# Swapping side chains on a minibinder for a Pedobacter LytTR-type protein

The target is an HTH LytTR-type domain-containing protein from Pedobacter, or possibly one domain of it: MQKIILNNELTLSFEPLGKRVRLVVSTTANELVCRKETIKNLTSFLKLEENHLFKGRLQLNKHGDIIELNIQNKPTALISSKDFEQILNNLQ

The starting design is a helical minibinder of 89 residues: NPKISPAAADRAQELFEKASLPRAIRVARKFGRRHGISEARIERVARKLRRAKSDDYYFVVLEFVIDNGLEEDAFSLFVLQELAREAAQ

Predicted starting complex, target first:
């Protein structure tokens, strides 16, 4: 399972689901939120310099090489868009 | 000011993703009418649901909920309440 450590409490996991990926934000004990999206659309999200994906309890805001994760309506973590892209490439 | 737990919200999403098309439309209509959302907007989301795969029903309705100024947790709680009530019948 491919994952990105968001902070000392949270992990973003990338679970393959056919042509889609299940993106899961979790603690060690609990899944907090998930979203499903195709690898194609996730890759397209990364193509624009400024972009936004998902609504509600998990949102991704891309600003250049950085993706900001908003979890439960709070800006919670920053991740590298290159790290995100590398994981997507590894899943294909 | 208690909120629905993350686990319960995730469960609501899972249950709604397994719903039939008529059930997904019924839930969207009930929620929309309860919150005073116009019939035109409700019919628009029903049309989107008819074109979606069942795996997408939750997100189609979630977009509708958020676009009308409502919270995902309110929708999640409504989904759980609807499913429990239907199971008791």

The site spans strands and loops of the target and is rich in positive charge. At the start, binder helix 1 lies against target E31, L32 and R35. Helix 4 forms salt bridges with target R20 and K55, and helix 5 with target R35 and R57. All structures and binding effects here are predictions from modelled interfaces, not measurements.

## D55S/D73N

What happens when binder aspartates in helices 4 and 5 both become neutral?

The variant is less likely to bind, by the model, and the starting design stays. Binder D55 only grazes target R20, as D73 does target R57, yet the variant cannot be placed reliably. Losing negative charge near a positive site may be the cause, though the swaps cannot be judged separately.

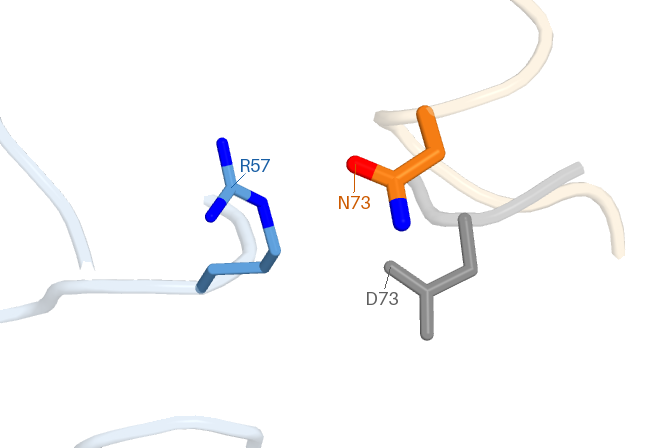
D73N beside target R57, with the old side chain in gray, the new one in orange and the target's residues in blue. These views use one predicted model apiece and draw its polar contacts as dashes; some don't hold up in repeat predictions, and the text doesn't count them.

## E72L

How does leucine fare in place of the binder's E72, in helix 5?

The predicted effect is negative, so glutamate stays. It forms salt bridges with target R35 and R57, lies against R57 and hydrogen-bonds to that residue's backbone. A leucine side chain can supply neither the charge nor the hydrogen bond, which probably explains why no dependable binding arrangement emerges.

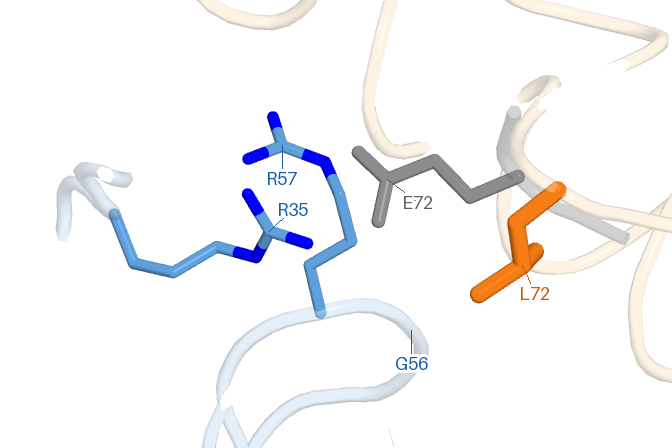
E72L laid onto the earlier design's pose, with target R35, G56 and R57.

## D10L

What does leucine do in place of the binder's D10, in helix 1?

By the model, it makes the design more likely to bind. The aspartate presses against target E31, bringing like charges together, whereas leucine rests on target E31 and V33. The gain plausibly comes from trading repulsion for nonpolar contact. D10L is carried forward in the best design so far.

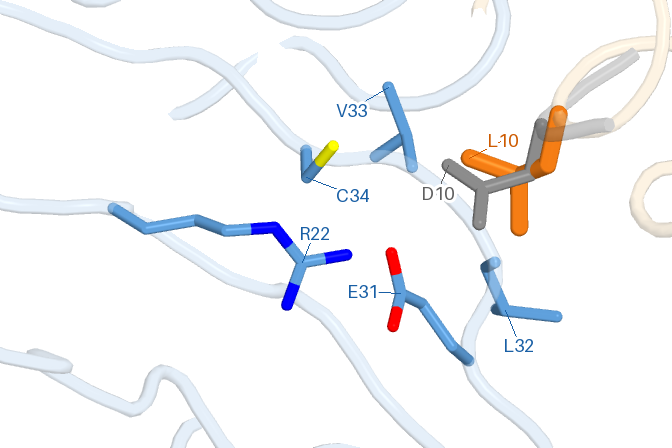
D10L among target R22, E31, L32, V33 and C34.

## K18Q

Does it matter if the binder's K18, in helix 1, becomes glutamine?

The predicted effect is about neutral, and the swap is not kept. Neither side chain holds a lasting contact with the target, so removing a positive charge here seems to matter little.

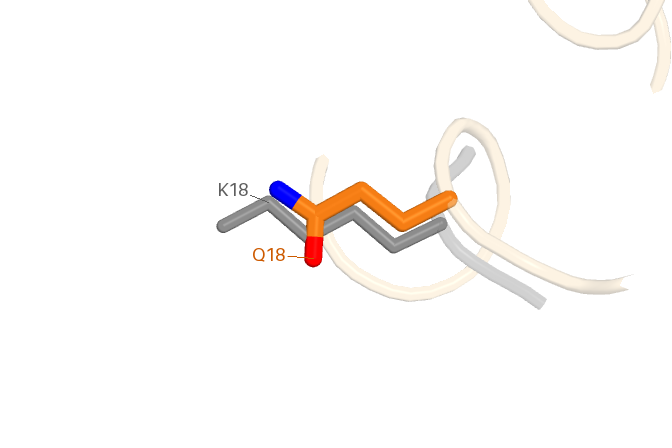
K18Q, with no target residue near enough to draw.

## P6S/E72P

What follows when the binder gives up a proline in helix 1 and takes one into helix 5?

The variant is far less likely to bind, by the model, and is set aside. Before the swaps, binder P6 rests on target L32 and binder E72 pairs with target R35 and R57. Afterwards, the binder's placement is uncertain. Proline at 72 removes the charge and may distort the helix, but the share due to P6S is unknown.

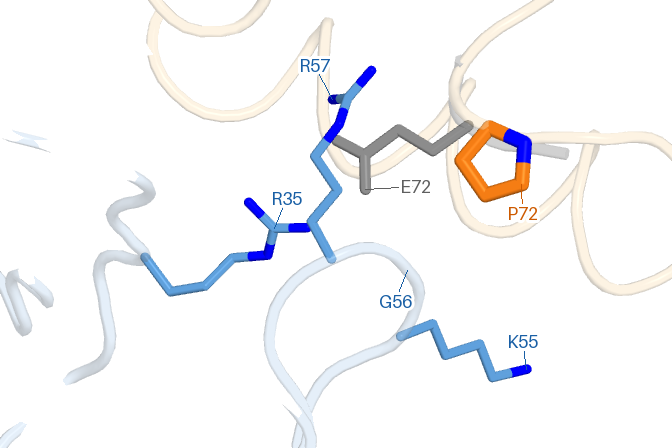
E72P superimposed on the earlier design's pose, with target R35, K55, G56 and R57.

## Q13F/I66T

How does the binder respond to an aromatic ring in helix 1 together with a threonine in helix 4?

The predicted effect is negative, and neither swap stays. Binder F13 lies against target C34, which Q13 only brushes, and T66 touches target K55 as isoleucine does. Elsewhere, binder F59 gains contact with target K36, and binder D73 a hydrogen bond to target Q72. However, binder L10 leaves target V33, and binder E63 loses its packing and salt bridge with target K55. These losses may outweigh the gains.

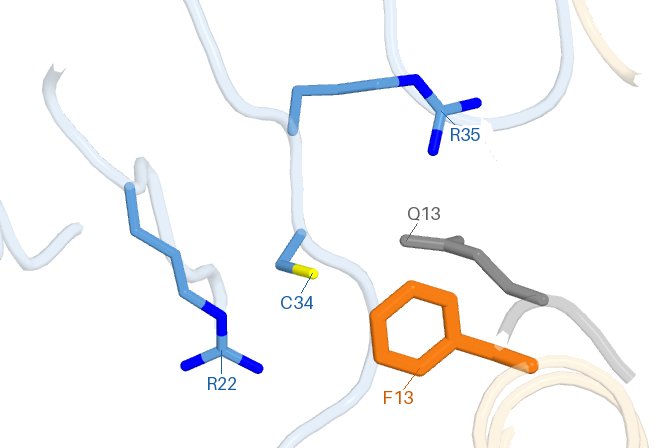
Q13F near target R22, C34 and R35.

## F59Q/S76D

What comes of glutamine at binder position 59, in helix 4, with aspartate at 76, in helix 5?

The predicted effect is strongly positive, and both swaps join the best design so far. Q59 preserves the phenylalanine's contact with target R35 and adds a hydrogen bond to the backbone of target K36. D76 replaces serine's hydrogen bond to target R57 with a salt bridge. Binder L10 also reaches target L32, and the backbone of binder D55 hydrogen-bonds to target K36. Both swaps appear to suit this polar, basic surface, but neither can claim the gain alone.

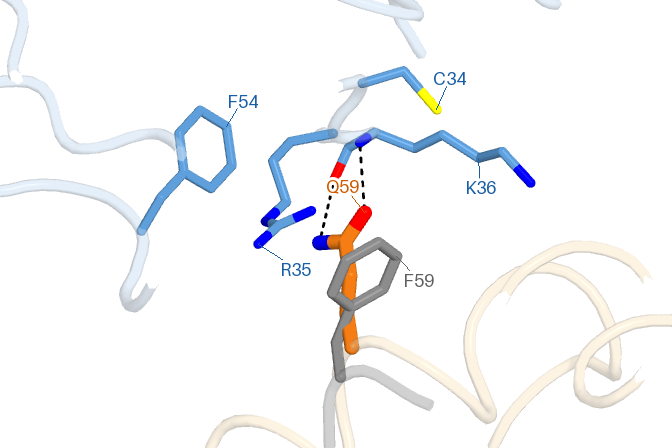
F59Q with target C34, R35, K36 and F54.

## Q59D/I66F

What if binder helix 4 carries aspartate at 59 and phenylalanine at 66?

Binding becomes far less likely, by the model, and the pair is dropped. D59 forms salt bridges with target R20 and R35 but lacks glutamine's bond to the target K36 backbone. F66 extends from target K55 onto G56. Meanwhile, binder D67 loses its salt bridge to target K55, and binder L10 and E72 slip off target V33 and G56, respectively. The new contacts apparently fail to repay those lost.

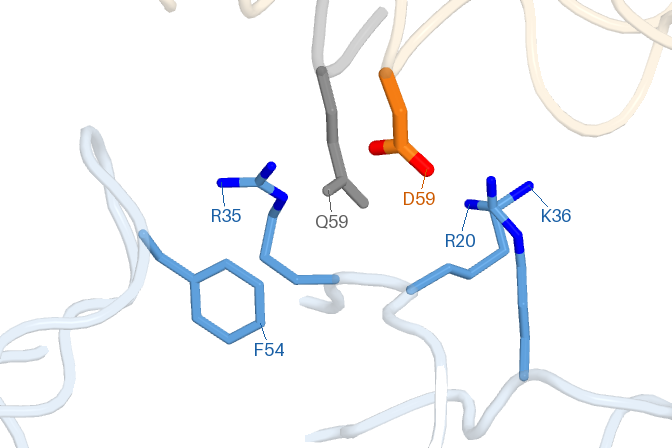
Q59D with target R20, R35, K36 and F54.

## P6I/D55E

How do isoleucine in binder helix 1 and a longer acid in helix 4 work together?

Their predicted effect is strongly negative, so neither is kept. Binder I6 retains contact with target L32 and adds target Q72. Binder E55 preserves the bonds to target R20 and K36 while also leaning on R20. The visible loss is binder L10's contact with target V33, which hardly explains so large a drop.

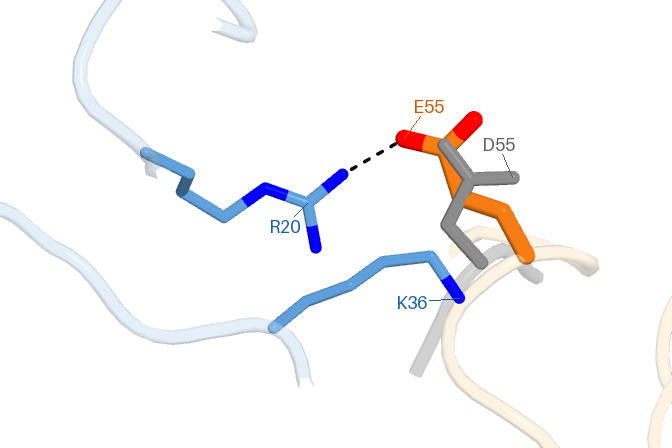
D55E beside target R20 and K36.

## P6Q

What does glutamine at binder position 6 do on its own?

This variant is less likely to bind, by the model, and proline remains. Glutamine still touches target L32, and it also contacts and hydrogen-bonds to target Q72. Yet binder L10 loses target V33, and binder E72 loses target G56. Proline may help seat helix 1, an idea consistent with the serine and isoleucine variants.

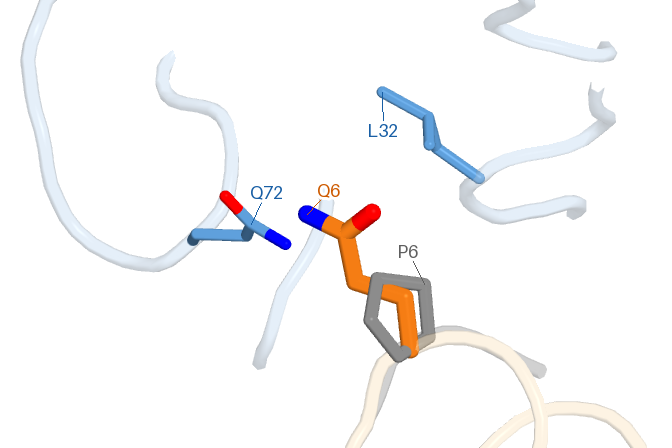
P6Q beside target L32 and Q72.

## A19S

What is the effect of serine in place of A19, in a binder loop?

The predicted effect is positive, and A19S is carried forward. Neither residue stays in touch with the target, and the only contact change is that binder E72 no longer rests on target G56. The contacts do not explain this gain.

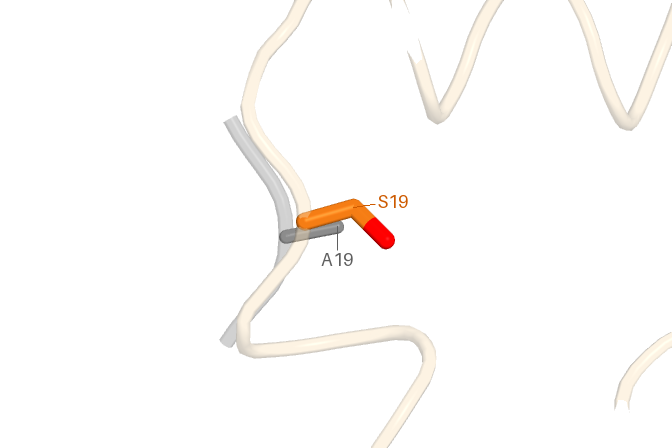
A19S, with no target residue close enough to show.

## D55L

What happens when leucine replaces the binder's D55, in helix 4?

The variant is about as likely to bind, by the model, so aspartate stays. The salt bridge to target R20 and the backbone's hydrogen bond to target K36 give way to packing against target L17 and K36. Binder L10, Q59 and E72 also gain contacts with target C34, K36 and G56, respectively. Added packing seems to balance the lost polar bonds.

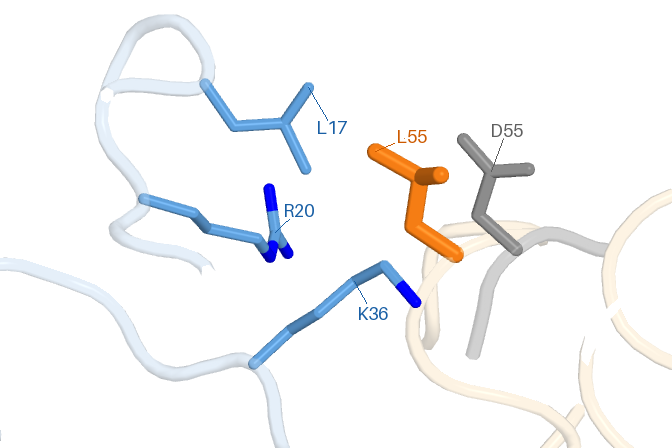
D55L among target L17, R20 and K36.

## L10R

How does arginine compare with leucine at binder position 10?

The predicted effect is strongly negative, and leucine is retained. Leucine covers target E31, L32 and V33. Arginine touches only E31, hydrogen-bonding to its backbone without forming a salt bridge. As with the original aspartate, a charged side chain seems a poorer match for this stretch than a nonpolar one.

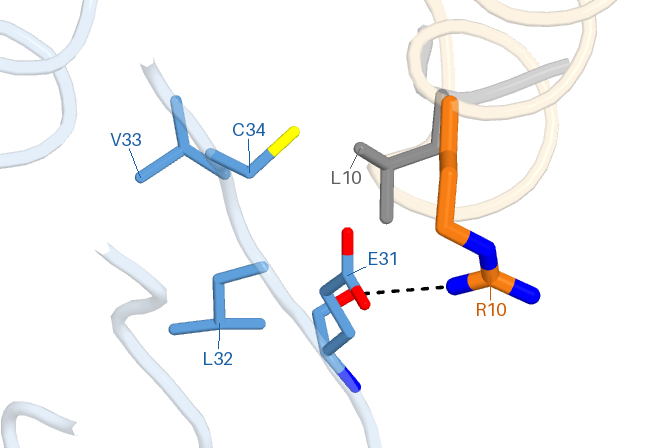
L10R with target E31, L32, V33 and C34.

## D76W

What does tryptophan do at binder position 76, in helix 5?

It leaves the design far less likely to bind, by the model, and is not adopted. The aspartate's salt bridge with target R57 gives way to a glancing touch. Helix 1 gains contacts with target C34 and R35, but binder D55, Q59 and E63 lose contacts with target K36, R35 and K55, respectively. Lost charge and added bulk probably both contribute.

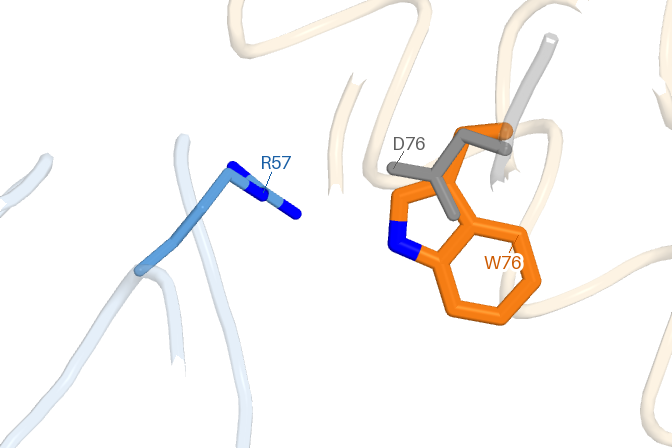
D76W beside target R57.

## L10F/E72D

What results from a larger nonpolar residue at binder position 10 and a shorter acid at 72?

The predicted effect is large and negative, so both swaps are discarded. F10 keeps leucine's contacts and adds target C34. D72 holds on to target R57 but loses the salt bridge to target R35. Other helix 1 contacts shift, with binder P6 moving from target L32 to Q72. The acid may be too short, the ring may displace the helix, or both.

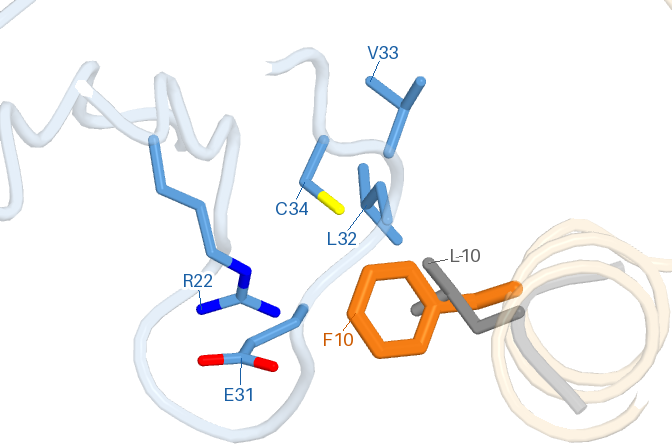
L10F among target R22, E31, L32, V33 and C34.

## L62Y

How does tyrosine fare in place of the binder's L62, in helix 4?

By the model, the variant is far less likely to bind, and leucine stays. Leucine only skims target R35 and K55, while tyrosine lies against target R35 and G56 and hydrogen-bonds to the target R57 backbone. These contacts alone do not explain the drop, although the ring may crowd binder E72, which engages the same region.

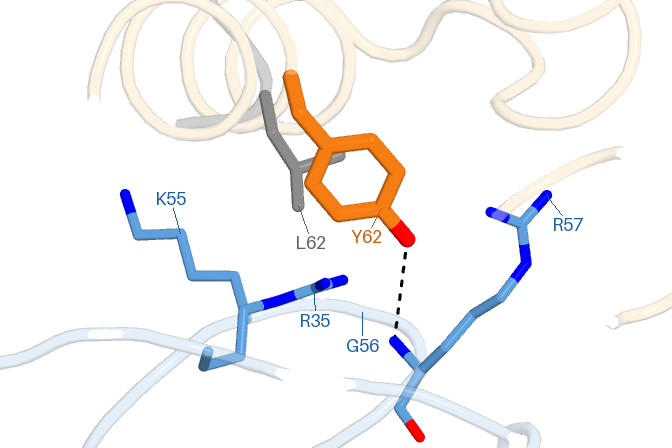
L62Y with target R35, K55, G56 and R57.

## What the target wants from a binder

The best design overall carries D10L/A19S/F59Q/S76D and is, by the model, far more likely to bind than the starting design: NPKISPAAALRAQELFEKSSLPRAIRVARKFGRRHGISEARIERVARKLRRAKSDDYYQVVLEFVIDNGLEEDAFDLFVLQELAREAAQ

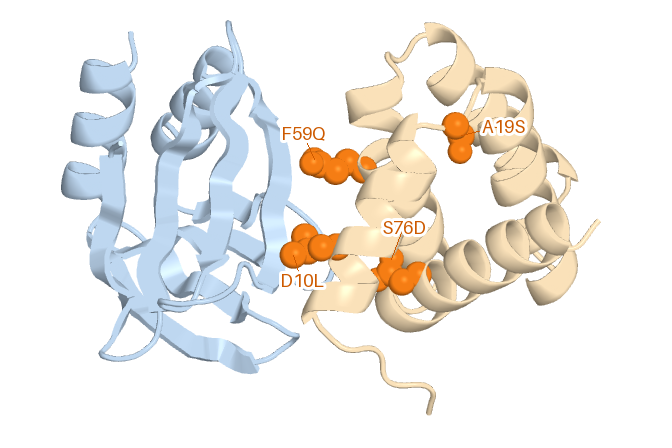
The final complex, with the target in pale blue, the binder in pale orange and side chains that differ from the start as orange spheres.

The predictions favor acids facing the target's basic residues. Binder E72 spans target R35 and R57, with binder D73 and D76 also pairing with R57. Binder D55 and D56 meet target R20, binder D67 meets target K55, and binder E17 meets target K36. Of these, position 55 also tolerates leucine.

They also favor leucine at binder position 10, over target E31 to V33, and proline at 6, against target L32. Glutamine at binder position 59, introduced together with D76, supplies a hydrogen bond to the target backbone, while binder E63 and I66 rest on target K55. Serine at 19 is preferred for reasons that remain unclear.

The predictions argue against a charge at binder position 10, replacing the acids at 72 or 76, and bulky rings at 62 or 76. Extra contacts are an unreliable guide, since several variants add them and still come out less likely to bind in the model.